Designing a minibinder for the molecular chaperone Tir

The target is the molecular chaperone Tir from a spirochete, and the chain used here may be one domain of it.

Target sequence: MNVERIERYLLALAVTYEKVSEDVWIINDPDKGLNQIVLFVDESLLTVRTKVMNYPVTDDKKSLRLFRELLQLNRDLVHGAYAIEDDYIILMDTLELETMDREELQASLDAIGLGLAEHYDRLKQFLPGHEQEA

The binder is a 73-residue minibinder, numbered, like the target, along its own chain.

Starting design: MTDEEKYEEIARDFPGYFKSAEQAKKIYEKLSERYPDKFDPEGGPDALYFESNILQHDPELKAIFDEVKAEVQ

Backbone model:
């Protein structure tokens, strides 16, 4: 029943998605700025997750600066949070399935896409090829 | 991960922008050659992955990306 409700919401939001298992969907809708967003159900929660970048820790000082930046950026996010998953930095949100409606799912998806765009300039300094500035 | 594995990941995660890992690599090489101020030559696939997440929200980067993509097979 929750699985069918999630699909009804995705259809109503007119996002392009693929169902990859009973509990897992992948959204790829580049016209809406939604790329490889994984939705999965775990008991009472819907997790919305996307990979931001690879970041294996190789330099403790640079990593400390990045992780501090991510914690500060988490205060700006209306929905979701940056997190570390293996060697990845991800954006993720969790929604309570019983109370979630279509508007909450849309807000979560929008926040992930817009959050990354708004944070681009602050995060790009941690990409390879960027020289340290003062 | 190797750079080849990272470009394979890019093609998998952004199928709306890239048809293959080889195309993704060629696109980034040309982007960094023509627009090094926006796409650093040292950035490689890690930079491309991050930038692909934001293209629809940055019209200037998107326009540059589309110009270069149209020239790459």
């Amino acid at each position: 029943m929750n699985v069918e409700r999630i699909e009804r919401y995705l259809l109503a939001l007119a996002v392009t998605y693929e169902k990859v298992s009973e509990d897992v969907w992948i959204i790829n809708d580049p016209d809406k700025g939604l790329n490889q967003i994984v939705l999965f159900v775990d008991e009472s929660l819907l997790t919305v997750r996307t990979k931001v970048m690879n970041y294996p820790v190789t330099d403790d000082k640079k990593s400390l600066r990045l992780f501090r930046e991510l914690l500060q950026l988490n205060r700006d996010l209306v929905h979701g949070a940056y997190a570390i998953e293996d060697d990845y930095i991800i954006l993720m949100d969790t929604l309570e399935l019983e109370t979630m409606d279509r508007e909450e799912l849309q807000a979560s998806l929008d926040a992930i896409g817009l959050g990354l765009a708004e944070h681009y300039d602050r995060l790009k300094q941690f990409l390879p090829g960027h020289e340290q500035e003062a | 991960m190797t750079d080849e594995e990272k470009y394979e990941e890019i093609a998998r995660d952004f199928p709306g922008y890239f048809k293959s890992a080889e195309q993704a690599k060629k696109i980034y090489e040309k982007l960094s050659e023509r627009y090094p101020d926006k796409f650093d030559p040292e950035g490689g696939p890690d930079a491309l992955y991050f930038e692909s997440n934001i293209l629809q929200h940055d019209p200037e980067l998107k326009a540059i990306f589309d110009e270069v993509k149209a020239e790459v097979q």

The site on the target has three parts. A strand, K51 to N54, runs beside a helix whose exposed face offers L116, A117, Y120, L123 and K124. At one end lies the loop from L127 to H130, and at the other a polar stretch from N28 to Q36. The binder lays its helix 3, roughly D46 to I54, across the strand and helix, while its loops reach both ends. Structures and outcomes alike are computed, and no binding has been measured. The starting design is the first incumbent, and each design is compared with the incumbent of the moment.

What does E42S do? E42 sits in a binder loop, only grazing the target's P128 and G129.

Prediction: the swap is predicted to be neutral, and the incumbent stays. S42 gains an H-bond to the backbone of the target's G129, but loses a charge that was doing little. One H-bond at this exposed edge probably adds little.

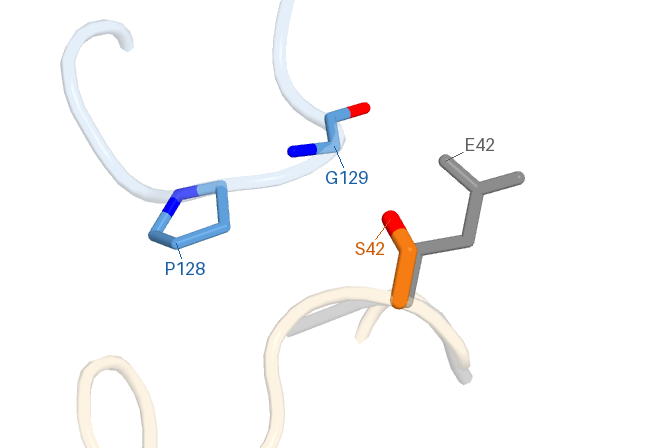
Close-up of E42S, with the old side chain in gray, the new one in orange and the target's P128 and G129 in blue. These views use one predicted model apiece and draw its polar contacts as dashes; only those that persist from model to model count as bonds in the text.

Does a hydroxyl suit binder position 14? F14 sits in a loop against the target's N35, and the swap is F14Y.

Prediction: it is computed to be unfavorable, so F14 stays. Y14 has no steady contact with the target, and the binder's N53 loses its H-bond to the backbone of V52. The added polar group may fit poorly where a plain ring sat.

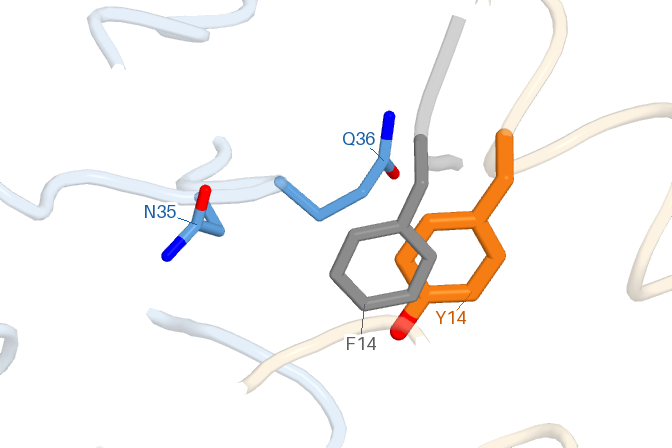
Close-up of F14Y, with the target's N35 and Q36.

Can three polar swaps improve the helices? K6Q changes a residue near the target's N54. D46E lengthens an acid that H-bonds to N54 and touches P128. Y49R replaces a ring lying on K51 and V52.

Prediction: binding is predicted to hold level, and the incumbent is kept. E46 still touches N54 and P128 but loses the H-bond. R49 reaches K51 and Y88, and the binder's E9 also gains contact with Y88. Putting R49 by the target's K51 sets two positive charges together, which may offset the gains.

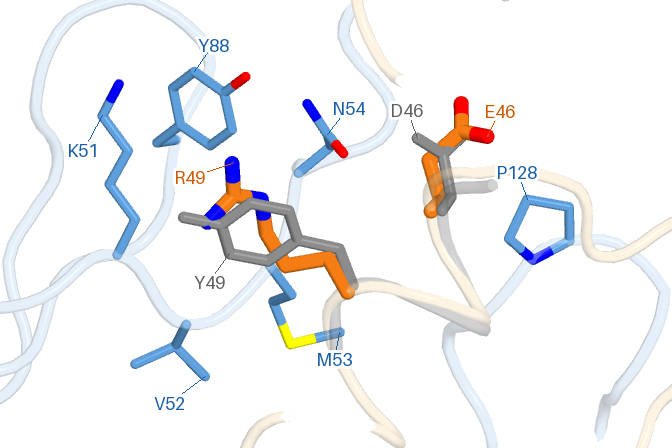
Close-up of Y49R and D46E, with the target's K51, V52, M53, N54, Y88 and P128.

Would larger rings help? F14W enlarges the side chain on the target's N35, and L61F enlarges a helix 4 residue that rests on Y120.

Prediction: predicted affinity falls, and neither swap is kept. W14 still covers N35, but F61 loses steady contact with the target. The binder's E51 gains a salt bridge with K124, while P15, Y49 and N53 each lose a packing contact. The extra bulk may disturb the fit, though the pair can't be separated.

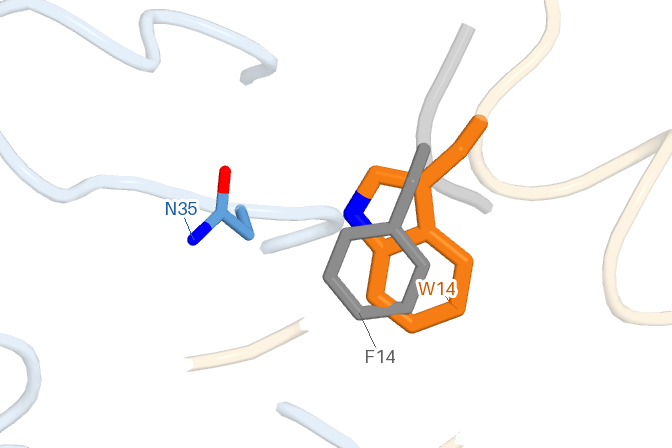
Close-up of F14W, with the target's N35.

What if one acid grows and another loses its charge? D13E extends a side chain resting on the target's Q36. E51N shortens one that H-bonds to Y120 and packs on it.

Prediction: the pair is predicted to diminish binding, and the incumbent stands. The modelled complex is too uncertain for its contacts to be read, so they can't say which swap matters or why.

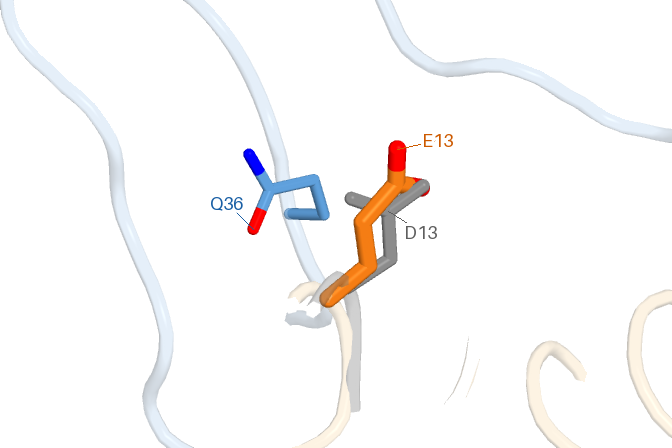
Close-up of D13E, with the target's Q36.

Does the charge on R12 matter? This helix 1 residue only brushes the target's Q36, and the swap is R12Q.

Prediction: no real change is expected, and R12 remains. Q12 brushes Q36 just as lightly. A side chain this marginal probably has little to gain or lose.

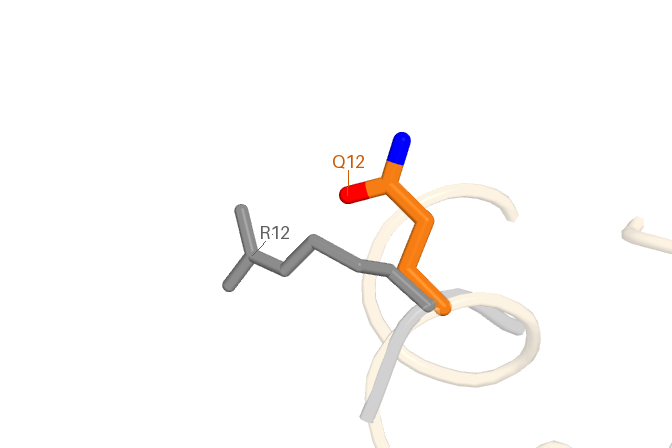
Close-up of R12Q, where no target residue is close enough to be drawn.

Can new bulk and positive charge help the outer contacts? K6F puts a ring near the target's N54, while E42K and G43K place two lysines by the loop holding P128 and G129.

Prediction: the trio is computed to be unfavorable, and none of it is carried forward. K43 settles on G129, but K42 finds no steady contact, and the binder's D40 and Y17 lose theirs with G129 and P30. Some new contacts form around A47 and F50. Two adjacent lysines may crowd the loop, but the swaps aren't tested separately.

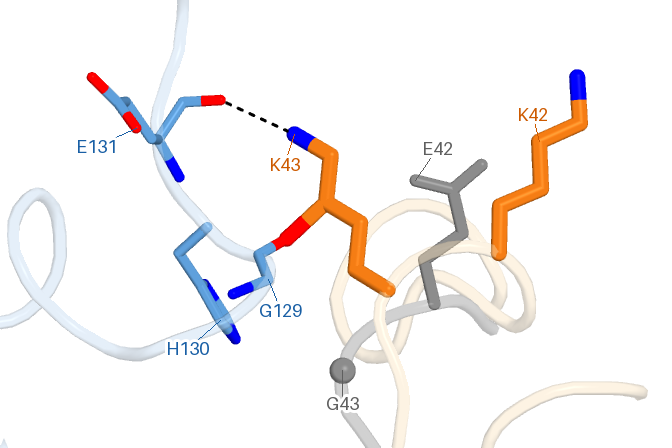
Close-up of G43K and E42K, the old binder laid onto the new pose, with the target's G129, H130 and E131.

What if the loops shed negative charge? D40N changes a residue lying on the target's G129, and E42K its neighbor near P128 and G129. Q56H replaces a side chain that H-bonds to the backbone of P30 and touches P30, D31 and G33.

Prediction: the trio is predicted to boost binding, and this design becomes the incumbent. N40 gains an H-bond to the backbone of G129, and K42 now rests on G129. H56 gives up its H-bond but lies across D31, K32 and G33. Polar side chains without negative charge may suit these edges better, though credit belongs to the three together.

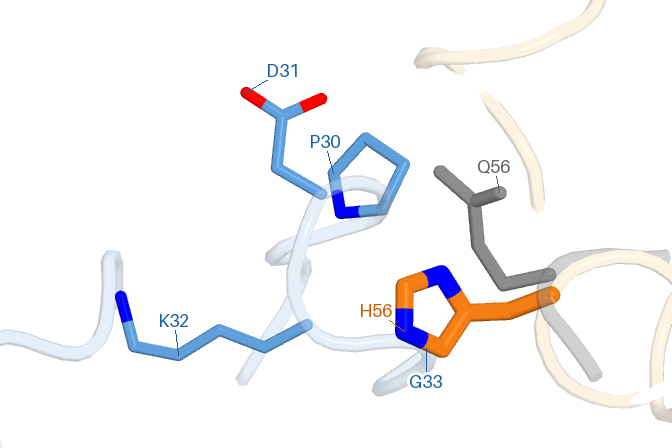
Close-up of Q56H, with the target's P30, D31, K32 and G33.

Is a ring better than the new amide? N40Y gives up the side chain that H-bonds to the backbone of the target's G129.

Prediction: the swap is predicted to be neutral, and N40 stays. Y40 loses G129 and packs on H130 instead. One contact seems to stand in for the other.

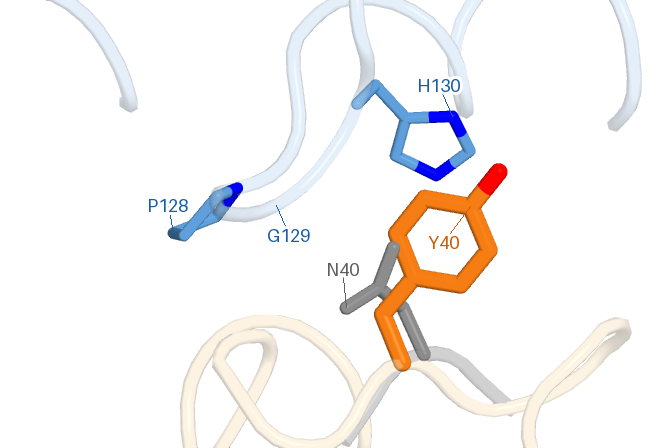
Close-up of N40Y, with the target's P128, G129 and H130.

Does the center of helix 3 need its ring? F50 touches the target's V52, M53, Y120, L123, K124 and L127, and the swap is F50I.

Prediction: it is computed to be favorable, and I50 is carried forward. The smaller side chain keeps all those contacts except K124. Elsewhere, E9 gains an H-bond to Y88, while D46 and L61 lose packing. A compact greasy side chain may simply fit this pocket better than a ring.

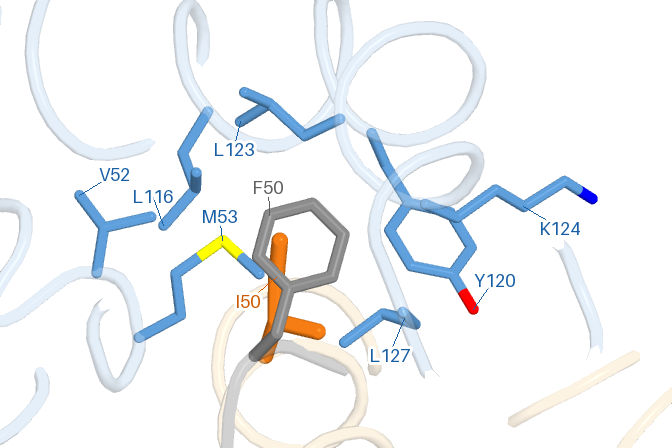
Close-up of F50I, with the target's V52, M53, L116, Y120, L123, K124 and L127.

Can an amide stand in for F14 beside the target's N35? The swap is F14Q.

Prediction: predicted affinity falls sharply, and F14 stays. Q14 still touches N35, so that contact alone doesn't explain the drop. The binder's D46 and N53 lose H-bonds to the strand, and I50 loses M53. Losing the greasy ring probably costs more than a polar partner returns.

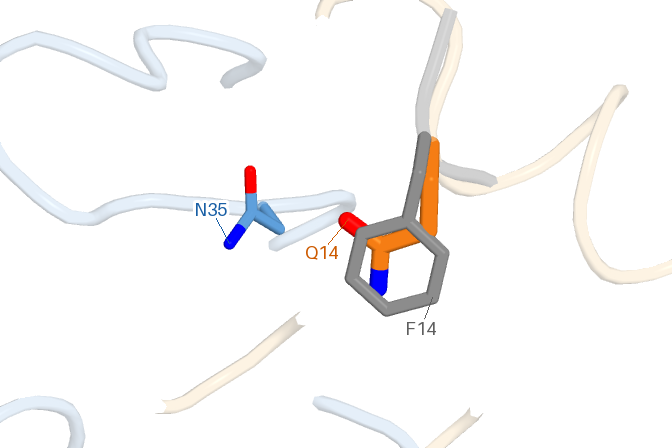
Close-up of F14Q, with the target's N35.

Does the shape of the greasy side chain matter? I50L moves the branch point on the residue facing the target's V52, M53, Y120, L123 and L127. D58N removes a charge from a loop residue with no steady contact.

Prediction: the pair is predicted to be beneficial, and both swaps are carried forward. L50 gives up V52 but regains K124, while the binder's L61 again packs on Y120. N58 only grazes Y120. Leucine may fill the pocket a little better, but D58N could contribute too.

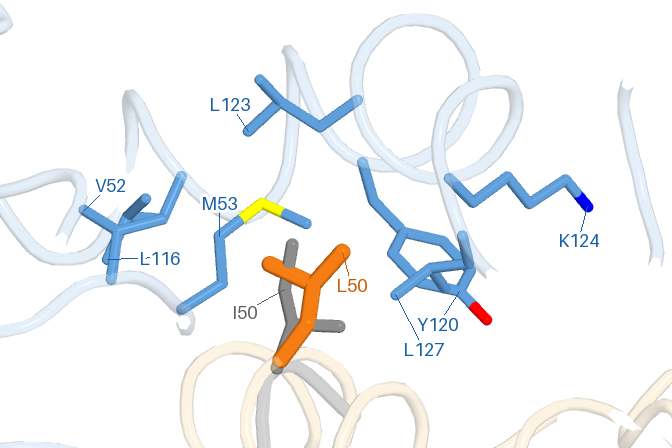
Close-up of I50L, with the target's V52, M53, L116, Y120, L123, K124 and L127.

What if two greasy positions turn more polar? F14Y adds a hydroxyl beside the target's N35. L50T shrinks the side chain among M53, Y120, L123, K124 and L127.

Prediction: this is expected to be strongly deleterious, and the incumbent holds. The modelled pose is too uncertain to read contact by contact. Threonine is smaller and more polar than leucine, a likely poor match for a greasy pocket, but the blame is shared with F14Y.

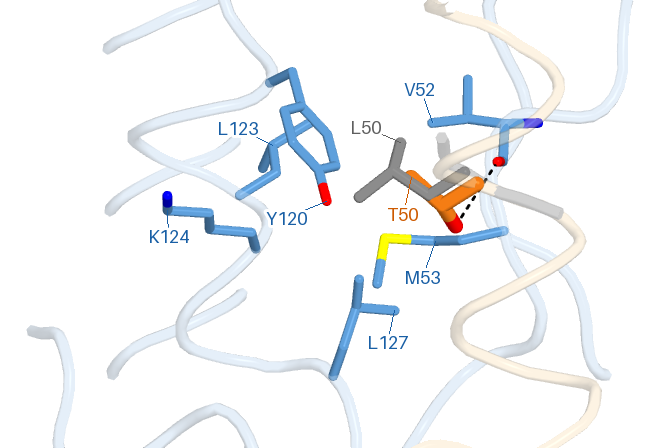
Close-up of L50T, with the target's M53, Y120, L123, K124 and L127 among the residues drawn.

Does K42 need its long, charged side chain? It rests on the target's G129, and the swap is K42A.

Prediction: little change is expected, and K42 stays. A42 only grazes P128 and G129. The lysine's contact seems to be worth little by itself.

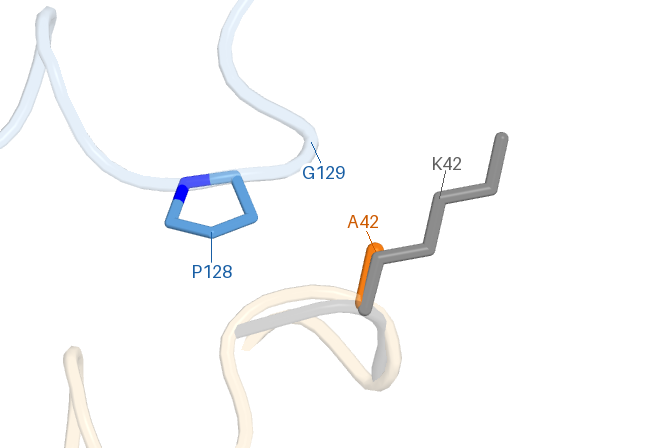
Close-up of K42A, with the target's P128 and G129.

And the lysine at 38? This loop residue skims the target's Y120, and the swap is K38S.

Prediction: the change is predicted to be neutral, and K38 remains. S38 skims Y120 in the same way, so neither length nor charge appears to matter much here.

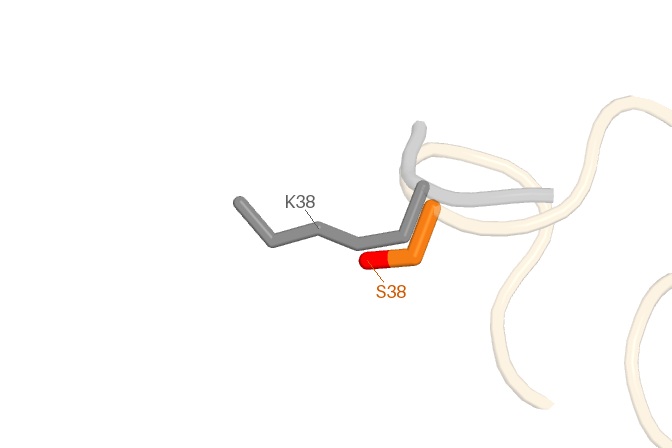
Close-up of K38S, where no target residue is close enough to be drawn.

What if charge moves from one helix to another? D13N neutralizes a residue on the target's Q36. N53E adds an acid where N53 H-bonds to the backbone of K51 and V52 and packs on L116.

Prediction: the pair is computed to be highly unfavorable, and the incumbent stays. N13 keeps Q36 and E53 keeps L116, but both H-bonds to the strand vanish. The binder's N40 also loses G129, and L50 loses M53. Losing the amide at 53 is the likelier cause, though the two aren't separated.

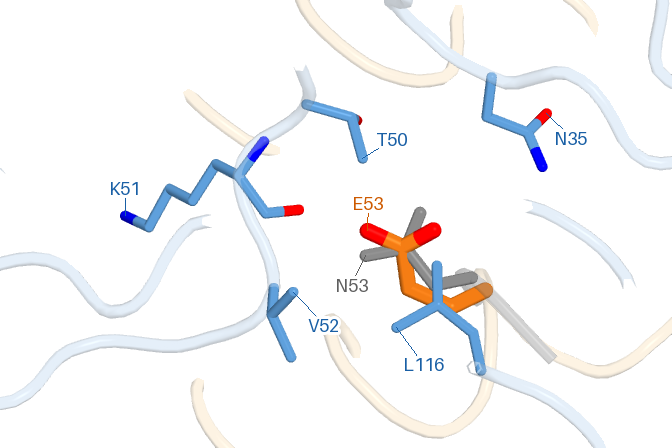
Close-up of N53E, with the target's N35, T50, K51, V52 and L116.

Is there room for a ring at 54? I54 packs on the target's L116, A117 and Y120, and the swap is I54F.

Prediction: it is predicted to diminish binding, and I54 stays. F54 keeps all three contacts and adds H119, yet the binder's H57 loses G113. The ring may be too bulky for a close fit, so more contact doesn't mean better predicted binding.

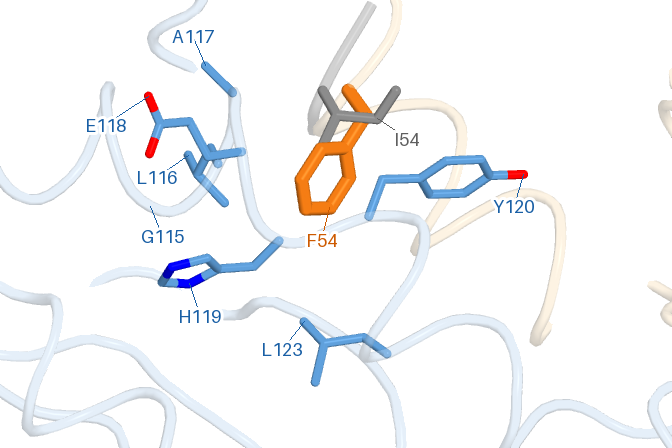
Close-up of I54F, with the target's L116, A117, H119 and Y120 among the residues drawn.

The overall best is therefore the design with D40N, E42K, Q56H, F50L and D58N relative to the start. It is predicted to bind far better than the starting design, with a confidently modelled interface.

Final design: MTDEEKYEEIARDFPGYFKSAEQAKKIYEKLSERYPDKFNPKGGPDALYLESNILHHNPELKAIFDEVKAEVQ

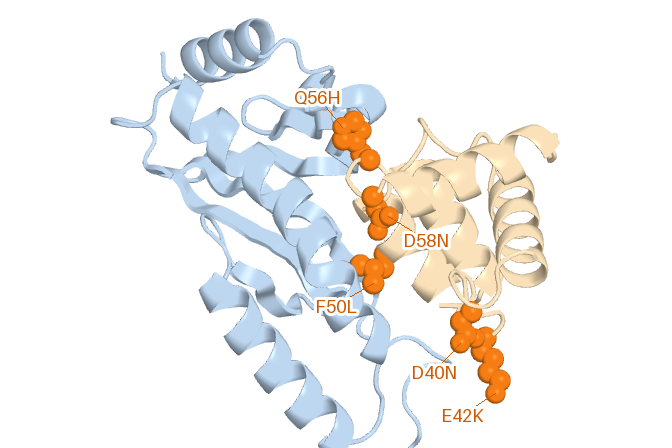
The whole final complex, target in pale blue and binder in pale orange, with the side chains that differ from the start as orange spheres.

What does this target want from a binder? The predictions favor a compact, greasy side chain at binder position 50, over the target's M53, Y120, L123 and L127. Isoleucine beats phenylalanine there, and leucine does better still, though alongside D58N. Position 54 favors isoleucine over a larger ring. Position 14 favors plain phenylalanine: tyrosine and glutamine both look worse alone, and tryptophan does in a pair.

Beside the strand, N53 appears worth keeping for its H-bonds to the backbone of K51 and V52, and glutamate there is best avoided, with some doubt because D13N came along. E51 and D13 are also safer unchanged, since the designs that alter them fare worse, but only in combinations.

At the edges, the predictions favor N40, K42 and H56 as a set, near G129 and the D31 to G33 stretch. Positions 40 and 42 then tolerate single swaps, as do 12 and 38, so they are poor places to look for large gains. What to avoid is polarity in the greasy center, extra bulk where the fit is already close, and judging a swap by its contacts alone.